Client: The target is the DUF4178 domain-containing protein from Kribbella kalugense.

Target sequence: MALAGESEAYVPRPGDVIEIRPDADYWQFGRDENQPDTWQRTVGFETDDGVALMWVNAHGTDPFDHIQPGRQFELDREVDGQEETFGLVRDESGELRVEALEPPPEPLDLSGAEPFRLRSGDKVITNDRGVFSYYGTDNAGAERWQANFQEGISVEIPDAPFQPGEQTTVVRQRDGDDLEFTVAKGDDGLVLVPGVEQPSIDDAGAAEPGVSGPAAQTDAGERAYTAHTQATRKQAPSAGR

Starting minibinder: MKEAKEYIVRVQIGGLEILFNLTRSGPLTSKVLKKVVAFVMELVEEYREEAKKNGDPDPDSKPVTVTFKRVER

Modelled complex:
């Protein structure tokens, strides 16, 4: 199988989803059973004073005109009953091509790995360059996470940002010093990745956390998050990190 | 998690709240969140442009908060 740059012409299939914007603005093919050869766009929003903004749900509009050369979009497609994600690009000739997204990382051997426990104020740096702050759990036991991608916007999510099979950096602040751990999601929770030069968990536990996460997303919490983001910019990010 | 999860995404800017649904079978990775933030910033720019037309003072200084809440059955 010739693998370098392998791609194929895109042919829509029922159930295809092209993500134009992160899961909030996407096109689905064949979603309407009565119009199986059509594209449908889904965007929805609502205001808190009861004024509903329009749900955008358009039929028949061709999404391909906005797919420009040099940019890869995500194509979600069912293959053998499983959801798979591919790259969708416009090639130099103007044809749409399906190609592989960046391959998933090889599985890590985590046998016997030392457990790692998150502490409020820990900052998680994912392989796709996400920066997430953990600030404990709420009264119902749900974890509280915040991601801050740019000044002036804060994002709270209900899920931990760790992905199976990936190594992730956790930064813990101790009296003006940053301790960096390389962490992975194991079968029974987070673990320190074996064979990586990093502080021991006992050393990290010797100092008080210097900063709680921006648990109440307020002006003070946003400043703390911004400072942590600046401190981690020396990480060598990749596009998929 | 192979099954689709539903989220209510709440965007708050000033006194305005925008809610939309996100359905996804995959996790809320930084890549996915970057896409949502890009969409949110388009909505925020529309709000800011409208606010300027209506004479609202200093719409660019209002912080934006995005909260994902998993839909329970």
């Amino acid at each position: 199988m010739a693998l370098a740059g392998e791609s194929e012409a895109y042919v829509p299939r029922p159930g295809d989803v092209i993500e134009i914007r992160p899961d909030a603005d996407y096109w689905q093919f064949g979603r309407d059973e009565n119009q199986p050869d059509t594209w449908q766009r889904t965007v929805g929003f609502e205001t808190d004073d009861g004024v509903a903004l329009m749900w955008v749900n358009a039929h028949g509009t061709d999404p391909f005109d906005h797919i420009q050369p040099g940019r890869q979009f995500e194509l979600d497609r069912e293959v053998d009953g499983q959801e798979e994600t591919f790259g969708l690009v416009r090639d130099e000739s103007g044809e749409l091509r399906v190609e592989a997204l960046e391959p998933p990382p090889e599985p890590l051997d985590l046998s016997g790995a030392e457990p790692f426990r998150l502490r409020s104020g820990d900052k998680v740096i994912t392989n796709d360059r996400g920066v997430f702050s953990y600030y404990g759990t709420d009264n119902a036991g749900a974890e509280r996470w915040q991601a801050n991608f740019q000044e002036g916007i804060s994002v709270e999510i209900p899920d931990a940002p760790f992905q199976p099979g990936e190594q992730t950096t956790v930064v813990r602040q101790r009296d003006g010093d940053d301790l960096e751990f390389t962490v992975a999601k194991g079968d029974d929770g987070l673990v320190l990745v074996p064979g990586v030069e990093q502080p021991s968990i006992d050393d990290a536990g010797a100092a008080e956390p210097g900063v709680s996460g921006p648990a109440a997303q307020t002006d003070a919490g946003e400043r703390a998050y911004t400072a942590h983001t600046q401190a981690t910019r020396k990480q060598a990010p990749s596009a998929g990190r | 998690m192979k099954e689709a999860k539903e989220y209510i995404v709440r965007v708050q800017i000033g006194g305005l709240e925008i809610l939309f649904n996100l359905t996804r079978s995959g996790p809320l990775t930084s890549k996915v969140l970057k896409k949502v933030v890009a969409f949110v910033m388009e909505l925020v720019e529309e709000y800011r442009e409208e606010a300027k037309k209506n004479g609202d003072p200093d719409p660019d200084s209002k912080p934006v908060t995005v909260t994902f809440k998993r839909v329970e059955r």

All structures and outcomes here are computed predictions, with no experimental check.

The first mutant is L28D, in a binder loop where the leucine rests against the target's I157. How does it fare?

Consultant: It ranks lower than the start, and the model cannot place it reliably. A charged aspartate is probably a poor partner for the hydrophobic I157.

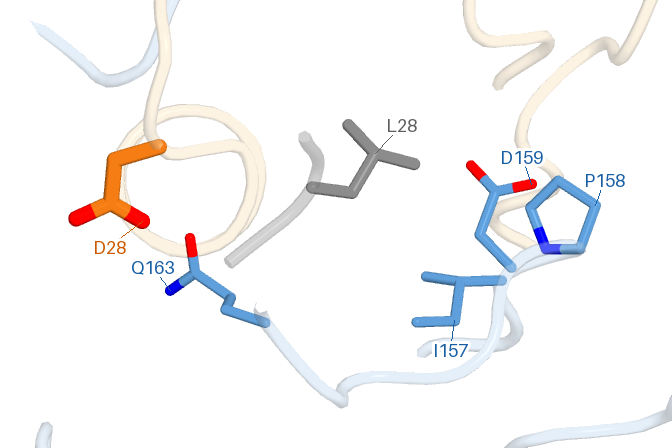
L28D near the target's I157, P158, D159 and Q163, with the old side chain gray, the new one orange and target residues blue. Only one of the repeated predictions is pictured each time, with dashes for its possible hydrogen bonds; the text follows the consensus of the predictions, so the two can differ.

Client: What about V66I in the binder's third strand? The valine touches the target's I153 and V155, and its backbone hydrogen-bonds to S154 and E156.

Consultant: This outperforms the start in silico and becomes the best design so far. Isoleucine keeps the backbone pairing and the V155 contact. The pose shifts, bringing binder P27 against target Q163, while binder positions 64 and 66 lose touch with I153. A slightly larger, strand-favoring side chain may seat the binder better.

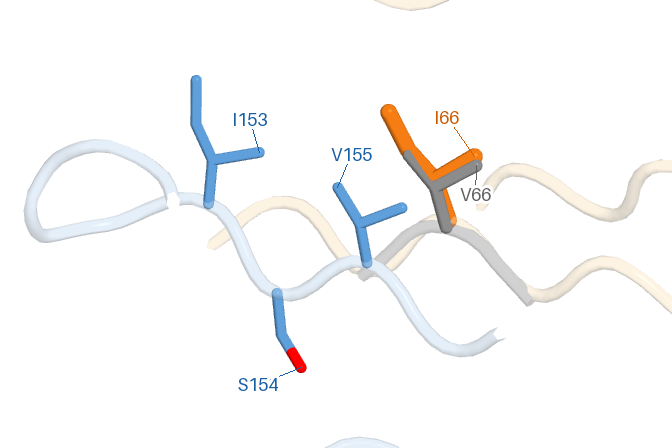
V66I beside the target's I153, S154 and V155.

Client: Now G15L, E17M, R24L and F68Y together. Binder G15 and E17 have no lasting target contacts, and R24 touches and hydrogen-bonds to target E46. F68 lies against the target's V155 and I157 and pairs with E156's backbone.

Consultant: The set is predicted to be strongly deleterious, with no dependable binding arrangement. Tyrosine's hydroxyl may suit that hydrophobic patch poorly, or losing the loop glycine may strain the fold, but the replacements cannot be separated.

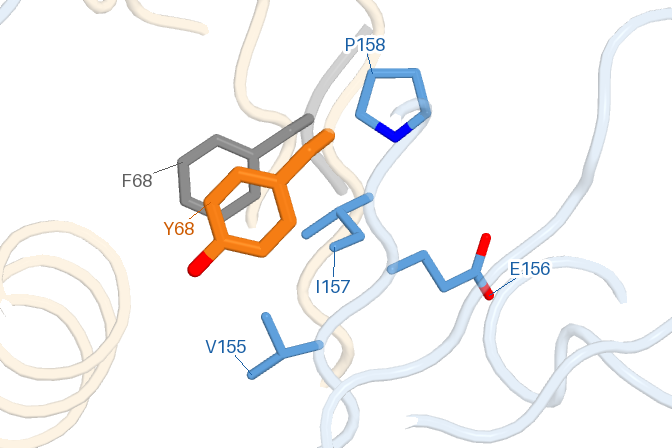
F68Y with the target's V155, E156, I157 and P158.

Client: Binder R70, in the third strand, touches target P158 and forms a salt bridge with D159. What does R70E do?

Consultant: It ranks far lower, and its position on the target is uncertain. Reversing the charge likely turns attraction to D159 into repulsion.

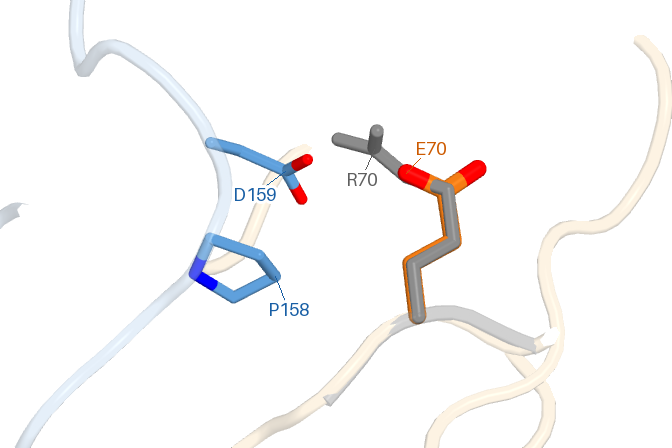
R70E near the target's P158 and D159.

Client: And I18E, at a second-strand position with no steady hold on the target?

Consultant: That mutant underperforms in silico and yields no trustworthy complex. The contacts do not explain why.

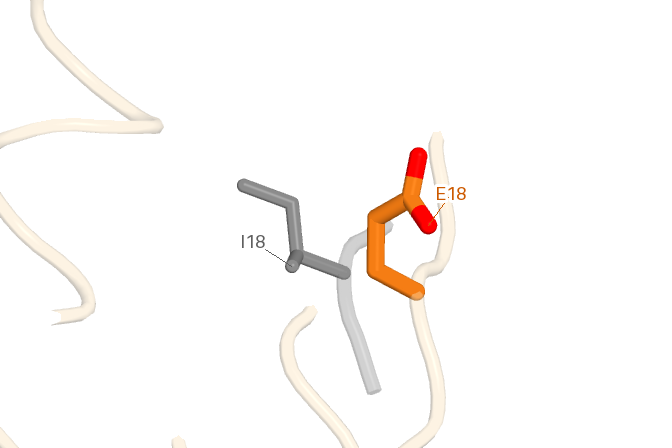
I18E, with no target residue close enough to be drawn.

Client: Suppose we combine L19I, V37E, T65L and I66D. Binder L19 has no regular contact, and V37 in the helix meets target F149. T65 grazes target S154, while I66 pairs with the target strand and touches V155.

Consultant: The mutant is predicted to bind much worse, and no clear pose emerges. Putting acids against the hydrophobic F149 and V155 is a plausible cause, though neither replacement is isolated.

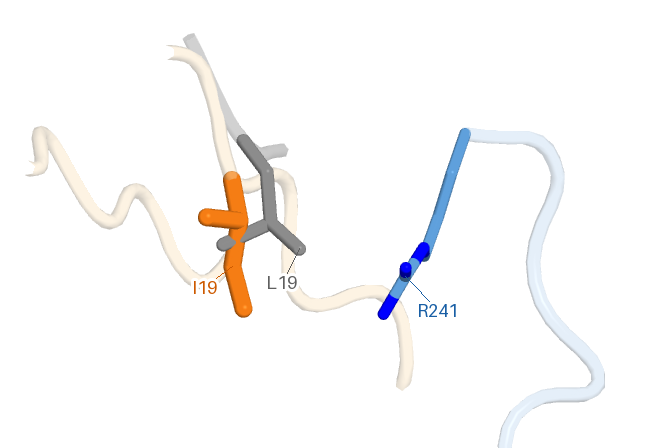
L19I with the target's R241.

Client: How about E17I, N21L, K34R and T65N? In the binder's second strand, E17 has no stable partner and N21 touches target D48. K34 in the helix lies against target F149, and T65 brushes S154.

Consultant: Together they rank higher, and all four are carried forward. In a shifted pose, R34 hydrogen-bonds to the backbone of the target's D23 and D128, and binder L33 gains target V155. I17 and L21 make no steady contacts, and N65 still only brushes S154. Arginine's additional hydrogen-bond donors may help, but the gain belongs to the group.

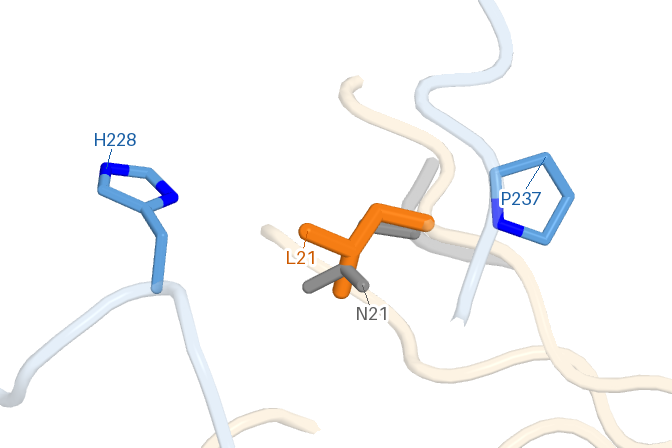
N21L with the target's H228 and P237.

Client: Next is K31Y with R73T. Binder K31, in the helix, has a salt bridge to target E19 and a backbone hydrogen bond to D128. The terminal R73 has no persistent contact.

Consultant: This pair underperforms badly in silico, without a reliable placement. Losing a positive charge near acidic target residues could be responsible, although R73T may contribute.

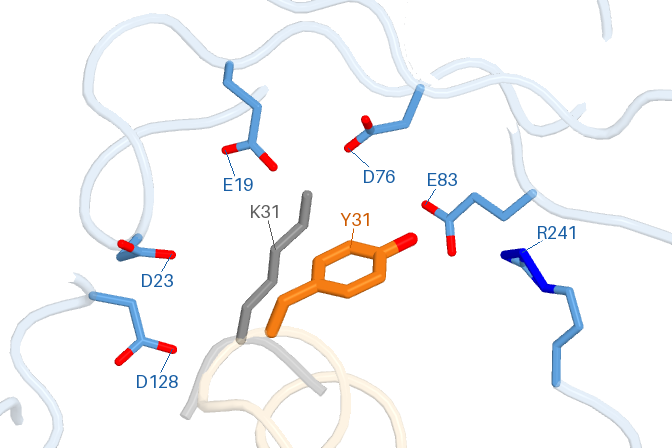
K31Y among the target's E19, D23, D76, E83, D128 and R241.

Client: What happens with L33D and R34E in the helix? Binder L33 nestles among the target's F132, F149, V155 and I157, and R34 bonds to the backbone of D23 and D128.

Consultant: Predicted binding is far worse, and the model finds no convincing fit. Aspartate would bury a charge in a hydrophobic patch, and glutamate cannot donate arginine's hydrogen bonds. Either could account for it.

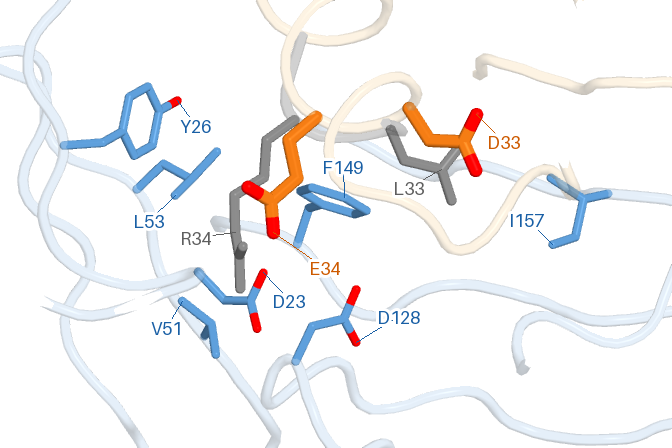
L33D and R34E with target residues including D23, D128, F149 and I157.

Client: Then Y7W with A38G? Binder Y7, in the first strand, touches target P158 and hydrogen-bonds to D159. A38 in the helix has no consistent partner.

Consultant: They rank much lower, leaving the pose unresolved. Tryptophan lacks the tyrosine hydroxyl and glycine tends to loosen helices, so both are possible causes.

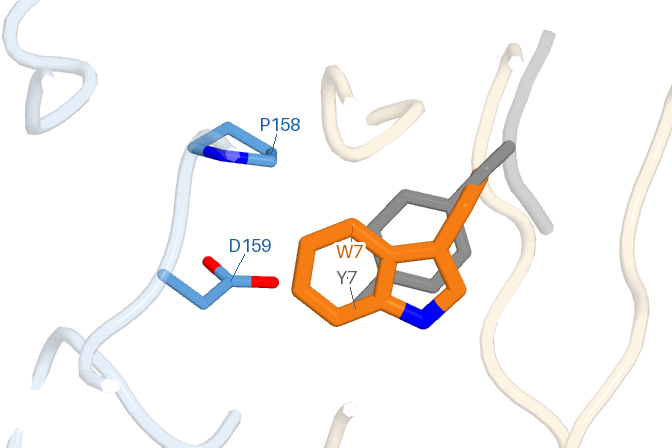
Y7W beside the target's P158 and D159.

Client: Consider F20N, V37A, I66Y and V71W. Binder F20 and V71 lack steady contacts. V37 meets the target's F149 and I153, and I66 touches V155 from the paired strand.

Consultant: The combination is predicted to be highly deleterious, with no credible docking. Alanine would cover less of the hydrophobic patch and tyrosine adds bulk at the strand pairing, but neither can be singled out here.

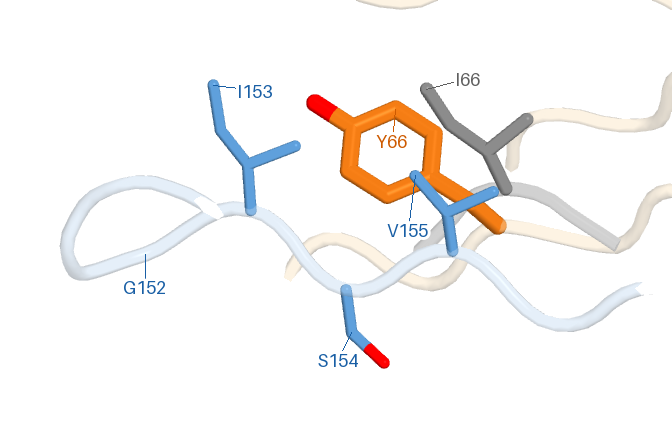
I66Y with the target's G152, I153, S154 and V155.

Client: What about I66Y alone, replacing that same isoleucine against target V155?

Consultant: It also ranks far lower. Tyrosine keeps the backbone pairing and touches both I153 and V155, yet the binder shifts. Its L33 loses target V155, and its R34 loses the bond to target D128. The ring may be too bulky to let strand and helix settle together.

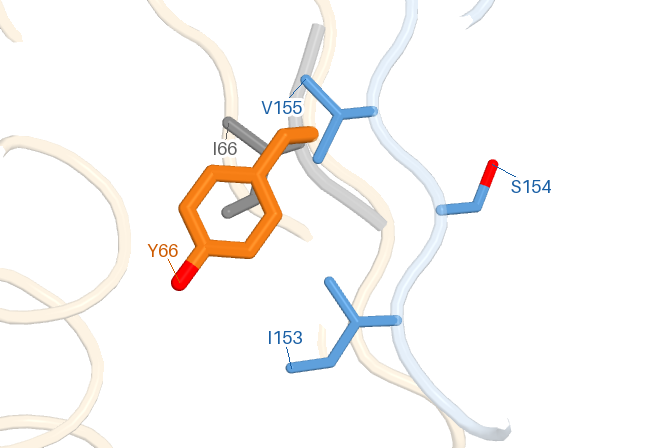
I66Y beside the target's I153, S154 and V155.

Client: Now L21F and S30A. Binder L21 has no steady contact. S30, at the start of the helix, touches target F132 and hydrogen-bonds to D128 through its backbone.

Consultant: The pair is predicted to be beneficial and joins the best design so far. A30 keeps both interactions, so the serine hydroxyl appears dispensable. F21 only skims the target's R31, and as the pose shifts, binder R34 gains a bond to target R129's backbone. Alanine may suit the aromatic F132 better, though its share of the gain is unknown.

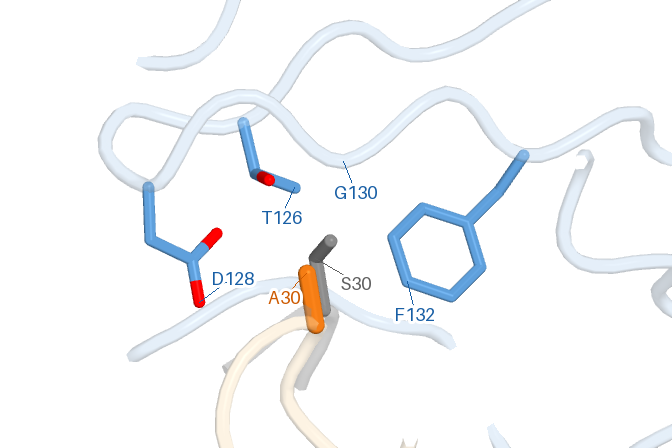
S30A with the target's T126, D128, G130 and F132.

Client: How does I18E do alongside K31R? Binder I18 still has no stable contact, and K31 now has just its backbone bond to target D128.

Consultant: This mutant outperforms the best design so far in silico, and both replacements stay. The pose moves, and binder R31 keeps the D128 bond while adding a salt bridge to target E46 and contact with target R21. E18 has no steady partner. Since I18E alone ranks lower in an earlier design, arginine is the likelier source of the gain, but the background differs.

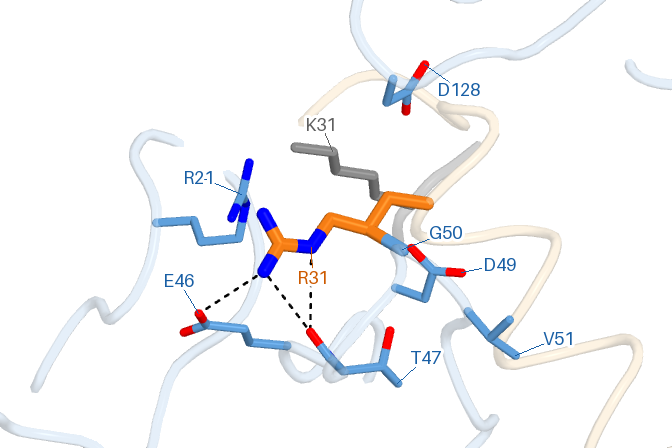
K31R with target residues including R21, E46 and D128.

Client: And P63L, in a binder loop where the proline lightly touches target G152?

Consultant: It is predicted to be neutral and is not kept. Leucine makes the same glancing contact. In the shifted pose, binder R31 gains salt bridges to the target's E19 and E74, and binder K35 meets target V17, so extra contacts need not improve the ranking.

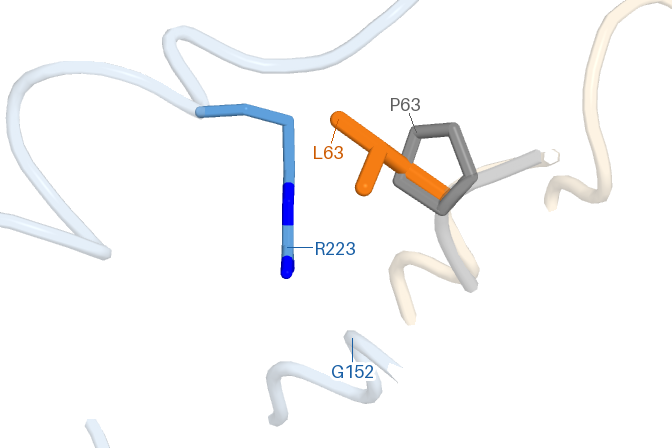
P63L near the target's G152 and R223.

Client: What of M41K with R70E? Binder M41, in the helix, lies against target I153, and R70 has its salt bridge to D159.

Consultant: This mutant is predicted to bind far worse. K41 touches target Q150 instead of I153, and E70 sits near the like-charged D159. The binder shifts, its V37 losing target F149 as its K5 picks up a salt bridge to D159. Repulsion fits the result for R70E alone, and lost hydrophobic contact may add to it.

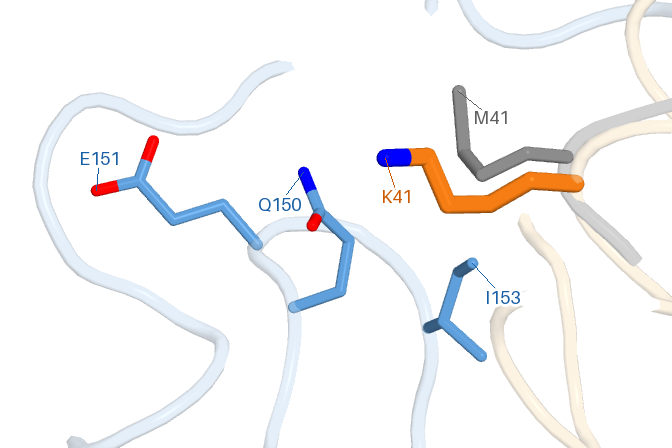
M41K with the target's Q150, E151 and I153.

Client: Take V32T and V64I. Binder V32, in the helix, has no regular contact. V64, in the third strand, touches target I153 and pairs with S154's backbone.

Consultant: They underperform in silico. I64 keeps those contacts and adds a backbone bond to target G152, while T32 still has no steady partner. The pose shifts and binder P27 loses target F162. That loss, or a more polar residue in the helix, might matter, but the contacts give no clear answer.

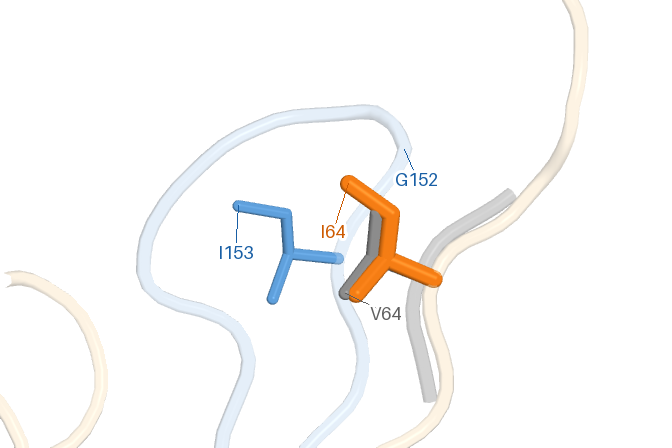
V64I beside the target's G152 and I153.

Client: What about R31Q with I66T? Binder R31 engages the target's R21, E46 and D128, and I66 touches V155 while pairing with S154 and E156.

Consultant: The ranking is much lower, and the model cannot settle on a complex. Glutamine cannot form the salt bridge, and threonine offers V155 less hydrophobic surface. Either or both may be responsible.

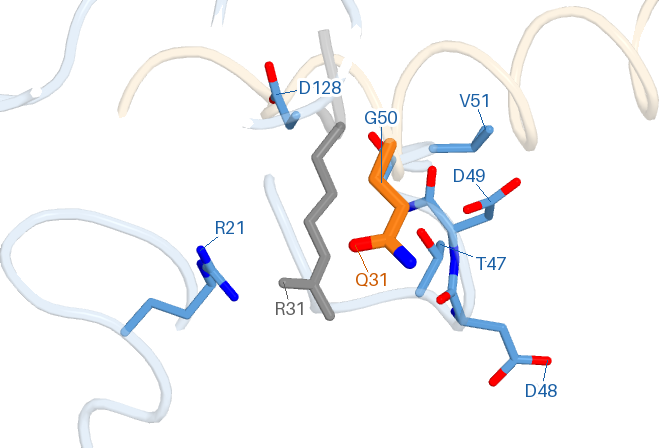
R31Q with target residues including R21, D48, D49 and D128.

Client: Which design is best overall?

Consultant: The one carrying E17I, I18E, N21F, S30A, K31R, K34R, T65N and V66I. It ranks far higher than the start, and its interface is predicted with confidence.

Final sequence: MKEAKEYIVRVQIGGLIELFFLTRSGPLTARVLRKVVAFVMELVEEYREEAKKNGDPDPDSKPVNITFKRVER

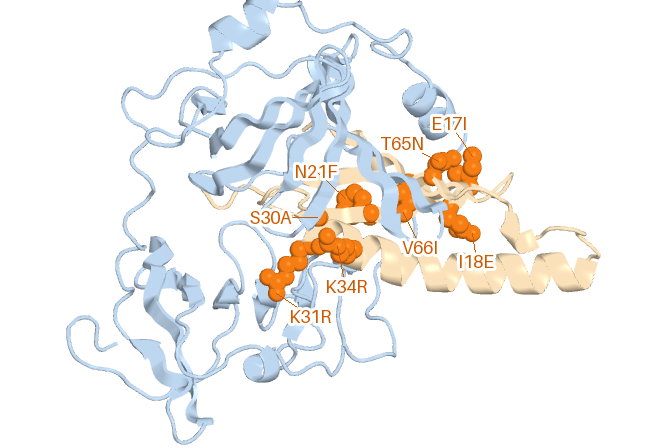
The final complex, with the target pale blue, the binder pale orange and side chains that differ from the start as orange spheres.

Client: So what does this target want from a binder?

Consultant: The predictions favor a strand that pairs with the target's S154 and E156 through binder V64, I66 and F68, whose side chains cover I153, V155 and I157. At binder position 66, isoleucine ranks above valine and far above tyrosine. Beside that strand, they favor hydrophobic residues at binder positions 28, 33, 37 and 41, over the target's F132, F149, I153, V155 and I157.

Polar contacts surround this patch. The preferred design has binder R70 and Y7 at target D159, R31 at target E46, and R34 bonding to the backbone of target D128 and R129. A small alanine at binder position 30 fits against target F132, and binder K35 forms a salt bridge with target D25.

The predictions argue against charges on the hydrophobic patch, an acid facing D159, and a large ring at binder position 66. The single replacements at binder positions 28, 66 and 70 give the firmest evidence, while the other preferences rest on modelled contacts and combined replacements.